Designing a minibinder against an Oceanospirillales dehydrogenase

The target is a dehydrogenase from Oceanospirillales, or possibly one domain of it. Its binding site is mostly helical, with aromatic and aliphatic side chains set among histidines and acidic residues.

Target sequence: MSDSSVASFQFHRQQLAEFAEKLPVALAEVVQEEQKNELVANLAAACEALDQDHANGWHLAQNWFFSFIGNHPQLTPIVPRDLLWFLGGDCLHFLSDEEIDQFQKVEDKMADDNLSWSDAKRQIFNH

The starting binder, 65 residues long, meets this site with two helices: SEEARQKRLKRIGYIIYKTKKLYRVVLDSLEESSDDERREVLERIAAQTLAQIQRYEAAYAAVAA

Folding the sequences together gives this model.
């Protein structure tokens, strides 16, 4: 937890919450209702697990996003890139080499300059 | 090409790095946990994560050769 500072975790957790709120609308008339309900319910369960048991929740969320993009590649644009970096593991396959380099620089910038994720990202990606 | 090969090595290296950080989180959670059911879940995650690291390390070595 300390390597993912409280501020960094809070940012990505909020981003995940915002994605989860938009998911039912984004899936409307794109996938069948039963599949939509399953996707929504499983993501909600991963989020709850993340709040209760960080390691287990992280694992569940990582697997959820990997499967989501793998099974619904046309929906990839709705997934925040920052979140894929945060989740890590196999989710990094969906990022470009340039994005991976830039997100590593964001983490280095945060540590070096004691910046929030948002501020560091703005400096790295805005150039 | 050599440029393509170096990009693959760098990419695999980042994946290994991030996966090892997750592994450390899982190991720290195991160290703090006394609940048998939670420990069983974490041990499965740790084993899966370690196996993933080993597969990526083998892939790295294969590209580097």
């Amino acid at each position: 937890m300390s390597d993912s500072s409280v501020a960094s975790f809070q940012f990505h957790r909020q981003q995940l919450a915002e994605f989860a709120e938009k998911l039912p609308v984004a899936l409307a008339e794109v996938v069948q209702e039963e599949q939509k309900n399953e996707l929504v319910a499983n993501l909600a369960a991963a989020c709850e697990a993340l709040d209760q048991d960080h390691a287990n929740g992280w694992h569940l969320a990582q697997n959820w996003f990997f499967s989501f993009i793998g099974n619904h590649p046309q929906l990839t644009p709705i997934v925040p890139r920052d979140l894929l970096w945060f989740l890590g593991g196999d989710c990094l396959h969906f990022l470009s080499d340039e994005e991976i380099d830039q997100f590593q620089k964001v983490e280095d910038k945060m540590a070096d300059d004691n910046l929030s994720w948002s501020d560091a990202k703005r400096q790295i990606f805005n150039h | 090409s050599e440029e393509a090969r170096q990009k693959r090595l760098k990419r695999i290296g980042y994946i290994i790095y991030k996966t090892k950080k997750l592994y450390r989180v899982v190991l720290d959670s195991l160290e703090e946990s006394s609940d048998d059911e939670r420990r069983e879940v974490l041990e499965r995650i740790a084993a899966q994560t370690l196996a993933q690291i080993q597969r990526y390390e083998a892939a790295y070595a294969a590209v580097a050769a």

Every structure and binding outcome here is a computer prediction, and none has been measured. Each trial alters the parent, meaning the best design so far, and the changed residues are always the binder's.

1. Ile45, on the binder's second helix, rests against the target's Asn56 and His59. Does Ile45→Tyr help or hurt? Neither, by prediction, and the parent stays. The variant cannot be placed reliably on the target, so we cannot say how the larger ring is accommodated.

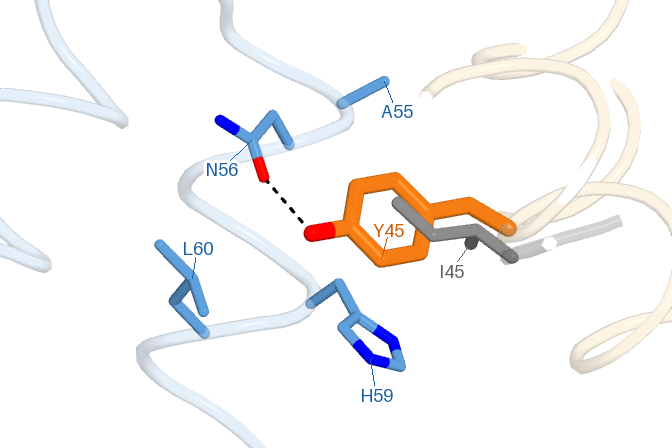
Ile45→Tyr, with the old side chain in gray, the new one in orange, and the target's Ala55, Asn56, His59 and Leu60 in blue. Here and below, any dashes link polar atoms that lie close in one sampled model; only those that persist from model to model count as bonds in the text.

2. Val41, a turn earlier on that helix, only grazes the target's Asn56. How would you rate Val41→Asn: helpful, harmful or neutral? Helpful, the prediction says, and the change is carried forward. Asn41 makes a hydrogen bond to Asn56. An amide probably suits this polar neighbour because it can donate and accept hydrogen bonds, which valine's side chain cannot.

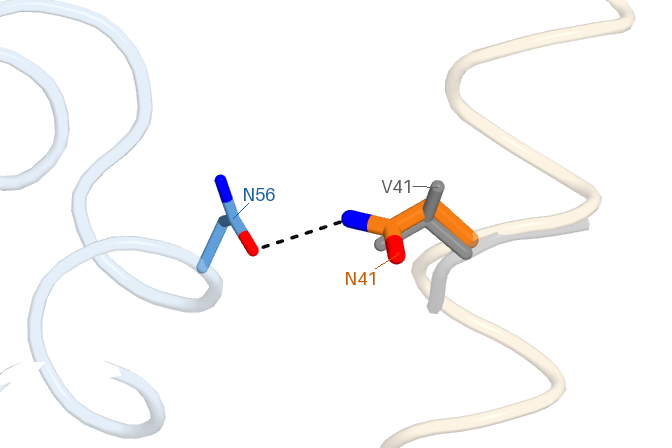
Val41→Asn beside the target's Asn56.

3. Ser29, on the first helix, brushes the target's Ala55, while Gln52, on the second, lightly touches its Gln62 and Asp90. With Ser29→Leu/Gln52→Glu, would the complex be more or less stable? Less stable, as modelled, so the pair is dropped. No dependable structure emerges. Glutamate may be repelled by Asp90, or leucine may crowd Ala55, but the two effects cannot be separated.

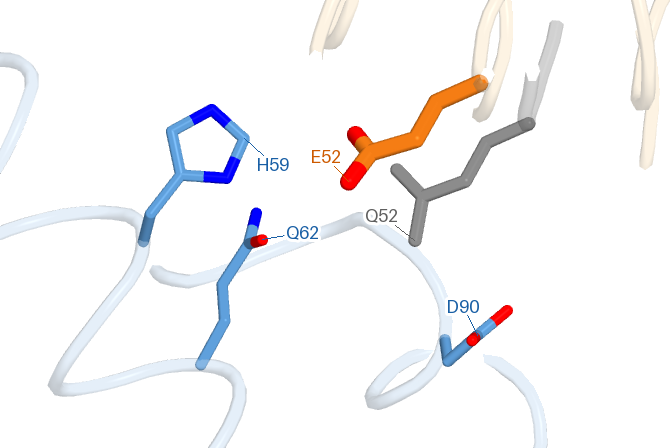
Gln52→Glu with the target's His59, Gln62 and Asp90.

4. On the first helix, Lys7 has no lasting target contact. Lys18 lies against the target's Trp85, Gly88 and Leu92, hydrogen-bonds to the Trp85 backbone and forms a salt bridge with Glu107. Does Lys7→Val/Lys18→Val make a better or a worse binder? A far worse one, by prediction, and its placement is uncertain. Valine lacks the reach and charge that Lys18 uses, and it favors helices less, so either change could contribute.

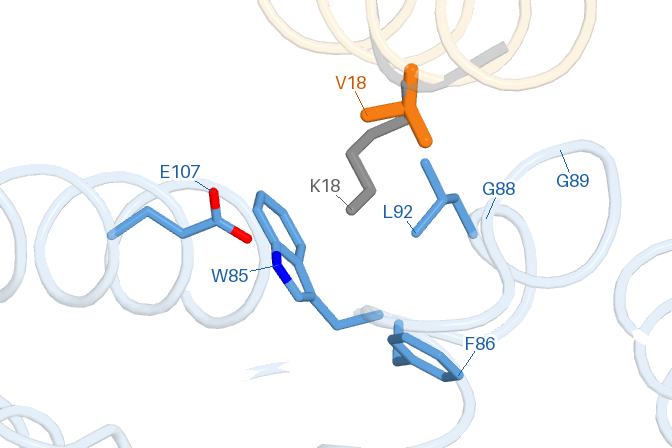
Lys18→Val among target residues including Trp85, Gly88, Leu92 and Glu107.

5. Arg11, on the first helix, hydrogen-bonds to the target's backbone at Leu92, His93 and Leu95, pairs with Asp97 and leans on Ile100. The binder's Asn41 bonds to the target's Asn56. Does Arg11→Met/Asn41→Leu improve on the parent? No, predicted binding declines. There is no trustworthy structure to inspect, but both replacements give up polar groups that the parent uses, a plausible cost.

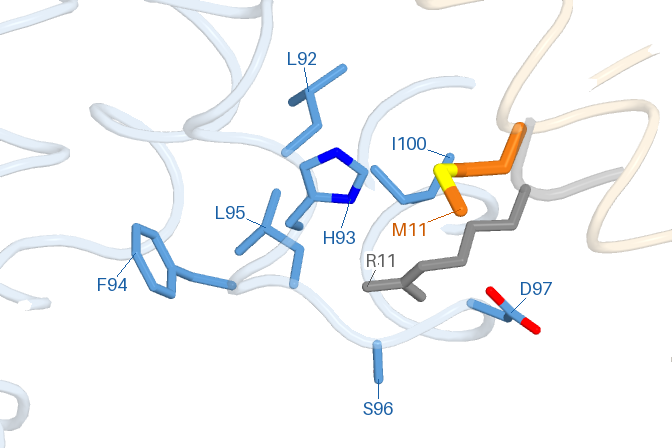
Arg11→Met facing the target's stretch from Leu92 to Asp97, along with Ile100.

6. Lys10, on the first helix, forms a salt bridge with the target's Asp101, while Lys7 has no regular partner. Does Lys7→Val/Lys10→Ala make the binder stick better? No, computed binding is much worse, with no clear bound arrangement. It is tempting to blame the missing charge at position 10, but both large losses so far include Lys7→Val, which could matter in itself.

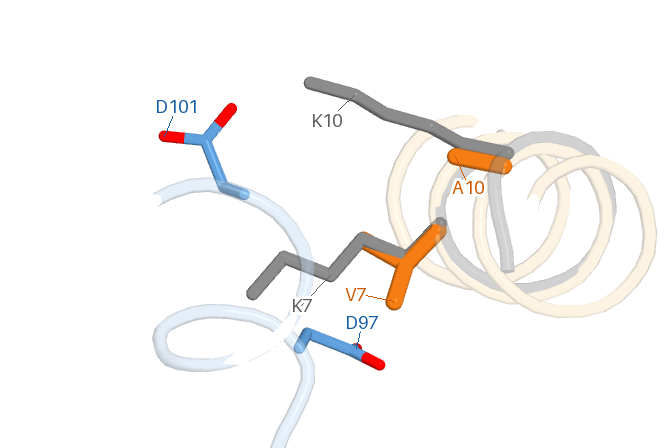
Lys7→Val/Lys10→Ala near the target's Asp97 and Asp101.

7. Ile15, on the first helix, sits against the target's Leu92, and Gln48, on the second, hydrogen-bonds to its His59. Does Ile15→Glu/Gln48→Met help or hurt? It hurts predicted binding, and the new contacts remain unresolved. A charge beside nonpolar Leu92 may be costly, and methionine cannot reproduce the amide's hydrogen bonding.

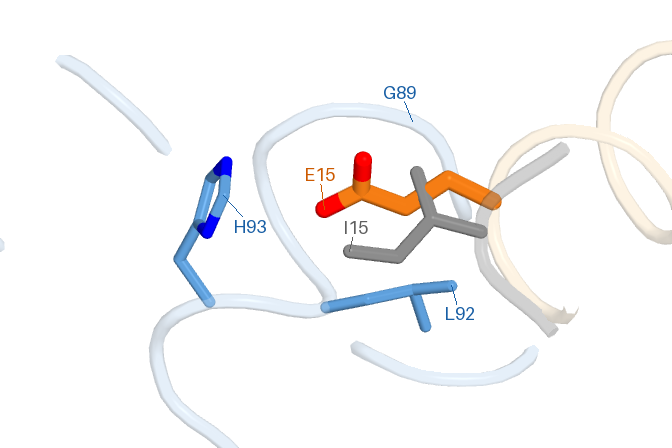
Ile15→Glu with the target's Gly89, Leu92 and His93.

8. Leu22, on the first helix, touches the target's Trp58. Would you rate Leu22→Phe helpful, harmful or neutral? Helpful, with a large predicted gain, and this design becomes the parent. Phe22 keeps the Trp58 contact and also reaches the target's His59. Its broad, flat ring probably covers these aromatic neighbours more fully than leucine does.

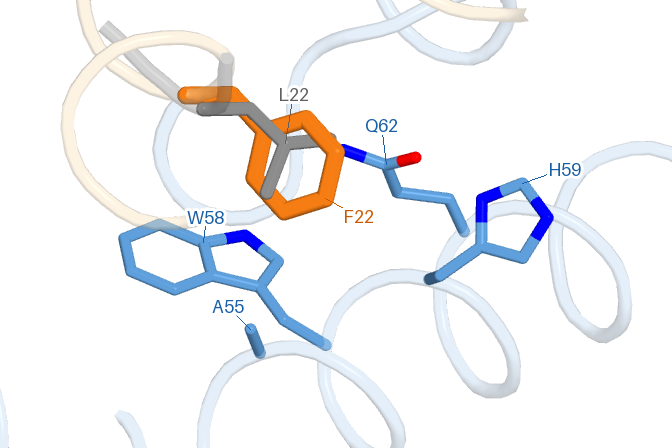
Leu22→Phe with the target's Ala55, Trp58, His59 and Gln62.

9. Arg11 holds the target's backbone, Asp97 and Ile100. A turn along, Tyr14 lies against the target's Ile100, Asp101 and Gln104 and hydrogen-bonds to Asp101. Would Arg11→Thr/Tyr14→Val leave the complex more or less stable? About equally stable, as computed, so the parent stands. Thr11 touches Asp97 and Ile100, Val14 meets the target's Trp85 and Ile100, and the binder's Ile15 also reaches Ile100. The binder's Lys21 and Val25 lose the target's Glu107 and Trp58, respectively. New nonpolar packing may offset what is lost.

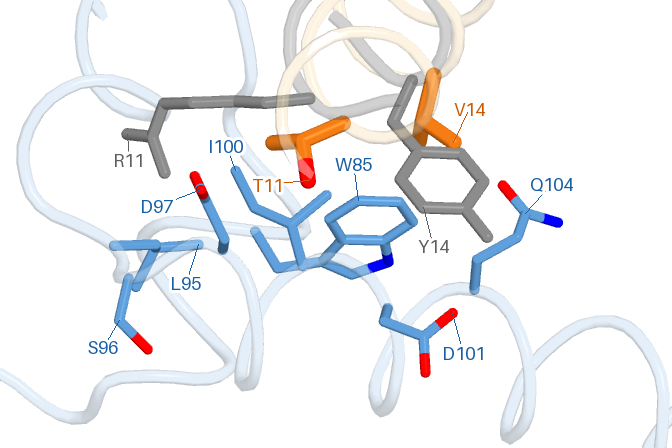
Arg11→Thr/Tyr14→Val near target residues including Trp85, Asp97, Ile100, Asp101 and Gln104.

10. Return to Lys10 and its salt bridge with the target's Asp101. Does Lys10→Arg give a better or a worse binder? Neither; predicted binding stays comparable, and lysine remains. Arg10 only skims Asp101, which suggests that a close salt bridge is dispensable here, at least while the positive charge is kept.

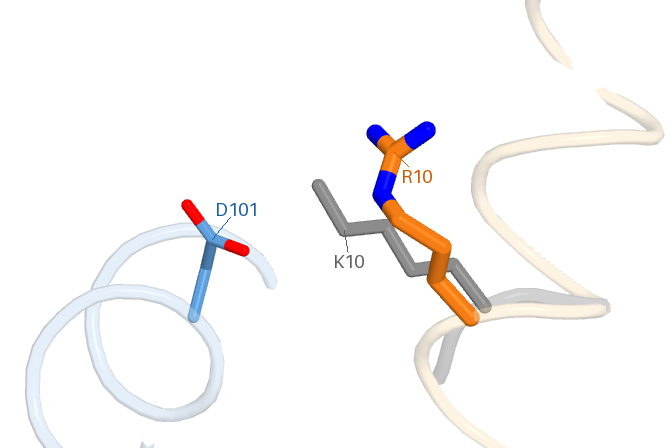
Lys10→Arg beside the target's Asp101.

11. Ile45 still contacts the target's Asn56 and His59. Compared with the parent, does the Ile45→Val version bind better? No, modelled binding declines. Val45 retains only His59, and although the binder's Leu42 now meets Asn56, Asn41 loses its hydrogen bond there. Shortening the side chain seems to disturb the fit of its neighbours too.

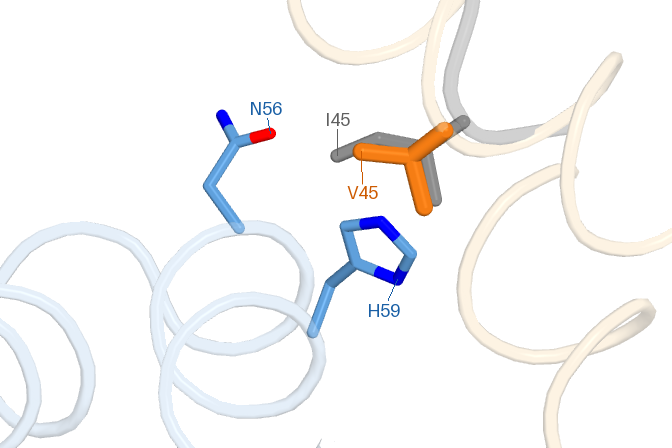
Ile45→Val with the target's Asn56 and His59.

12. Consider Arg11 alone, with its bonds to the target's backbone, its salt bridge to Asp97 and its contact with Ile100. Does Arg11→Phe make the binder hold on better? No, predicted binding is far worse. Phe11 keeps only Ile100, while the binder's Tyr14 loses its hydrogen bond to the target's Asp101, and Lys21 its salt bridge to Glu107. Since threonine is tolerated here alongside Val14, the trouble may be a rigid, bulky ring as well as the missing arginine.

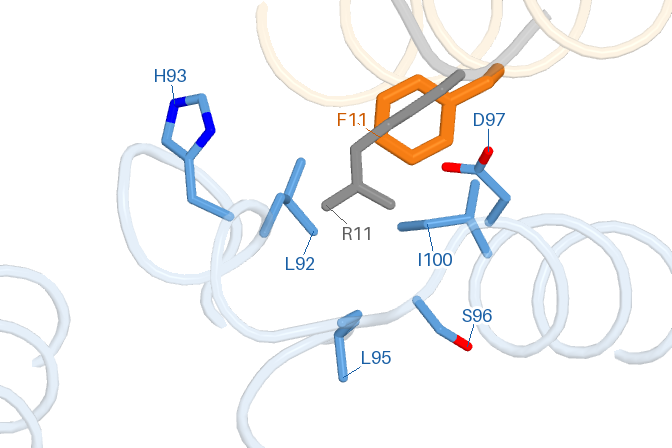
Arg11→Phe near target residues including Leu92, His93, Leu95, Asp97 and Ile100.

13. On the second helix, Arg38 lies against the target's Asp53 in a salt bridge, and Arg55 makes no persistent target contact. Does Arg38→Gln/Arg55→Ala help or hurt? It helps, by prediction, and both changes enter the parent. Gln38 stays against Asp53 with a hydrogen bond, and Ala55 remains unengaged. The binder's Ile45 loses the target's Asn56, and its Tyr56 loses a hydrogen bond to the target's Asp90. These contacts do not explain the gain, and neither change can take sole credit.

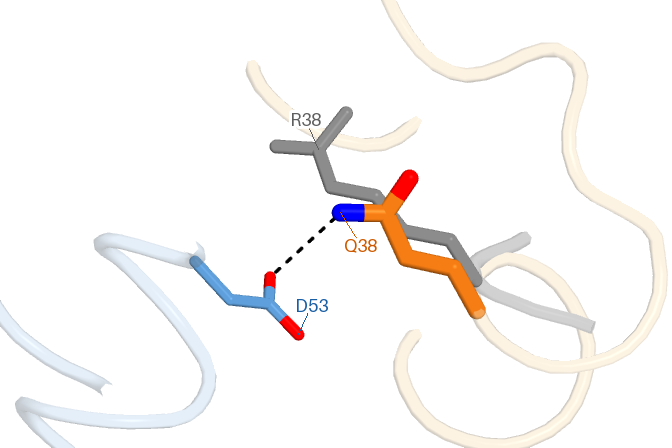
Arg38→Gln beside the target's Asp53.

14. Arg5, early in the first helix, has no steady partner on the target. Is Arg5→Lys helpful, harmful or neutral? Neutral, as computed, and it is not kept. Lysine finds no partner either, so exchanging like charges outside the interface probably alters little.

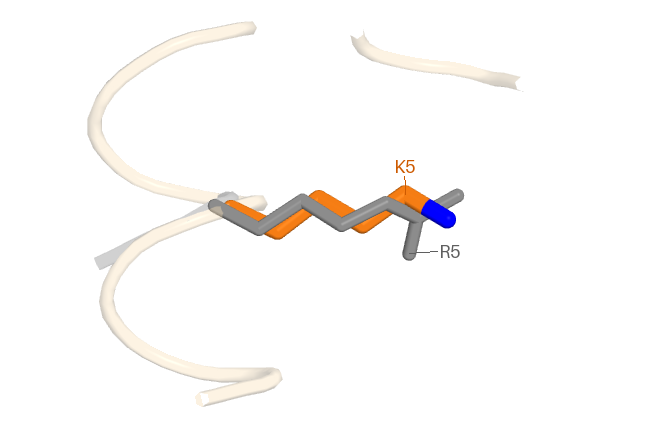
Arg5→Lys, with no target residue close enough to draw.

15. Val25, on the first helix, nestles against the target's Ala55 and Trp58, while Gln48 now only brushes its His59. With Val25→Arg/Gln48→Leu, would the complex be more or less stable? Much less stable, the model predicts. Arg25 touches Trp58 and the target's His54, hydrogen-bonding to the latter, but leaves Ala55; Leu48 hardly engages His59. A long, charged side chain may fit poorly where valine sits, though the leucine could share the blame.

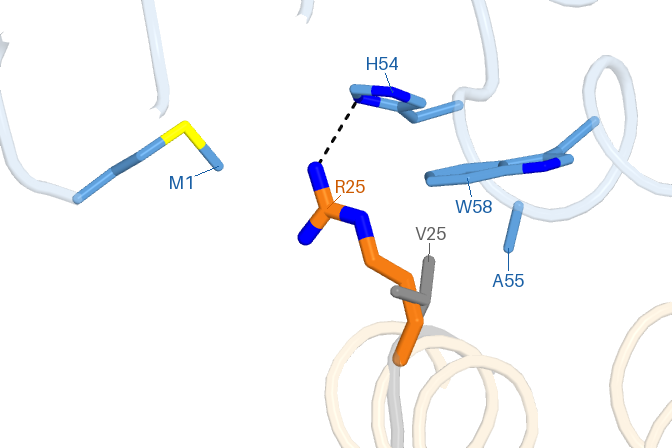
Val25→Arg with the target's Met1, His54, Ala55 and Trp58.

16. Ser29 makes only glancing contact with the target's Ala55. Does Ser29→Glu produce a better or a worse binder? A worse one, by prediction. Yet Glu29 lies against the target's His54 and Ala55 and hydrogen-bonds to the Ala55 backbone, and the binder's Gln52 gains a bond to the target's Asp90. The added contacts do not account for the loss. Perhaps a larger side chain is awkward here, as leucine may also be in trial 3.

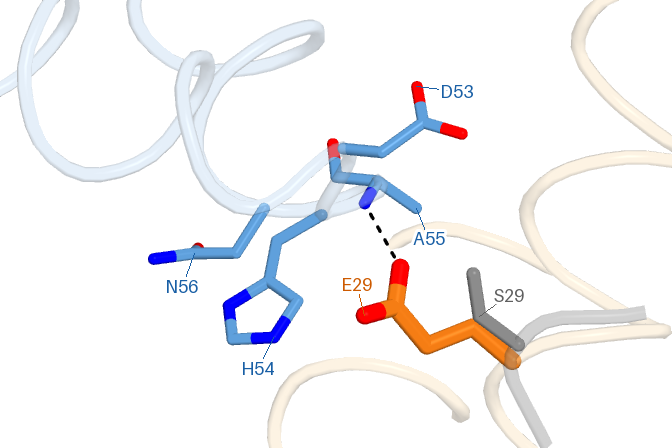
Ser29→Glu with the target's Asp53, His54, Ala55 and Asn56.

17. Phe22 meets the target's Trp58 and His59, and Gln38 hydrogen-bonds to its Asp53. Does Phe22→Trp/Gln38→Arg improve on the parent? No, predicted binding is on a par, and the parent is retained. Trp22 contacts Trp58 and the target's Phe86, bonding to the Phe86 backbone, while Arg38 restores the salt bridge. The binder's Ile15 gains the target's Gly89, and its Val26 gains Ala55 and Trp58, but its Tyr17 and Val25 lose Gln104 and Trp58, respectively. Gains and losses may simply cancel.

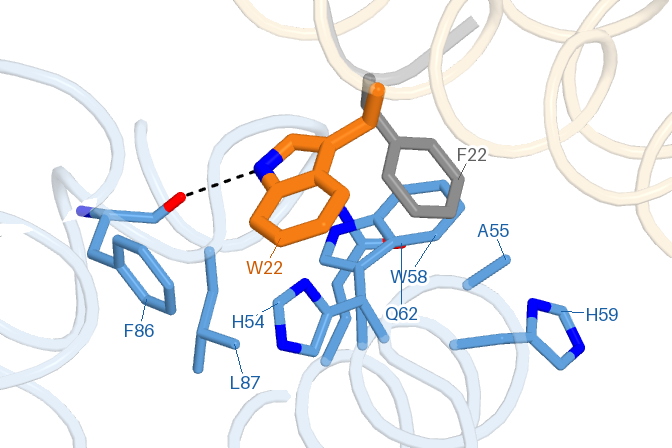
Phe22→Trp among target residues including Trp58, His59 and Phe86.

18. Glu43, on the second helix, makes no sustained contact with the target. Does Glu43→Lys make the binder stick better? No, computed binding stays roughly where it is, and glutamate remains. Lys43 is also unengaged, probably too distant from the site's acidic residues for the reversed charge to matter.

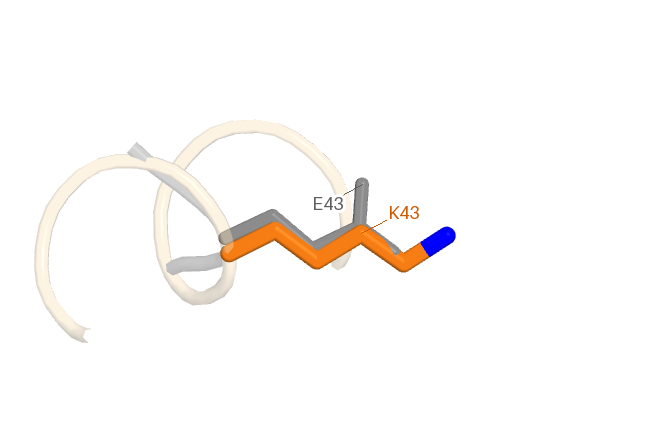
Glu43→Lys, with no target residue near enough to show.

19. Lys18 engages the target's Trp85, Leu92 and Glu107, and Gln38 holds its Asp53. Does Lys18→Tyr/Gln38→Gly help or hurt? It hurts predicted binding badly, and no reliable picture of the complex results. Tyrosine cannot form lysine's salt bridge, while glycine removes a bonding side chain and may loosen the helix; either could be responsible.

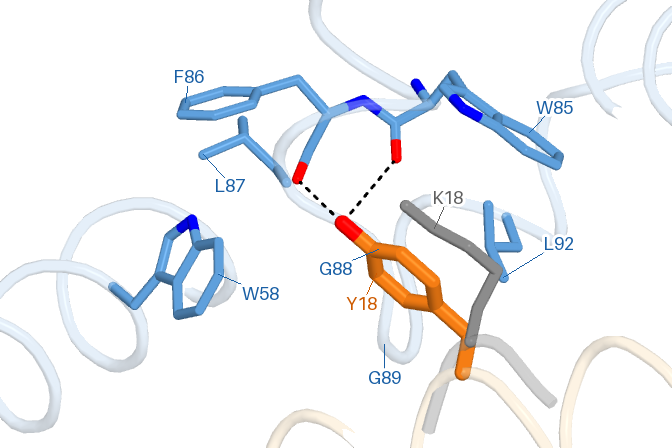
Lys18→Tyr among target residues including Trp58, Trp85, Phe86 and Leu92.

The best design overall comes from trial 13 and carries Leu22→Phe/Arg38→Gln/Val41→Asn/Arg55→Ala. It is predicted to bind far better than the starting design, and its interface is modelled with confidence.

Final sequence: SEEARQKRLKRIGYIIYKTKKFYRVVLDSLEESSDDEQRENLERIAAQTLAQIQAYEAAYAAVAA

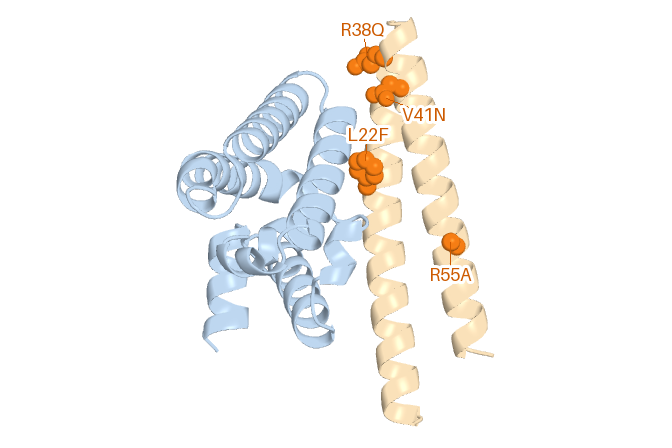
The whole final complex, with the target in pale blue, the binder in pale orange and the side chains that differ from the start as orange spheres.

What, then, does this target want? The predictions favor an aromatic ring at binder position 22, against the target's Trp58 and His59, and an amide at 41 to bond with its Asn56. These are the gains traced to single changes. Nearby they favor isoleucine over valine at 45, and retain compact Val25 and small Ser29. Glutamine at 38, facing the target's Asp53, and alanine at 55 are supported only as a pair.

Along the first helix, the favored design sets Lys10, Arg11, Lys18 and Lys21 against the target's acidic Asp97, Asp101 and Glu107. The binder's Tyr14, Ile15 and Tyr17 cover the target's Leu92, Ile100 and Gln104, while Tyr56 on the second helix holds its His93. There is some latitude, since threonine at 11 with valine at 14 is predicted to do about as well.

The predictions argue against phenylalanine at 11 and glutamate at 29. From paired changes only, they also warn against replacing Lys18, putting valine at 7, or bringing charge to 15 or 25. An added hydrogen bond does not guarantee a predicted gain, so judge each side chain by how its size and polarity suit all its neighbours.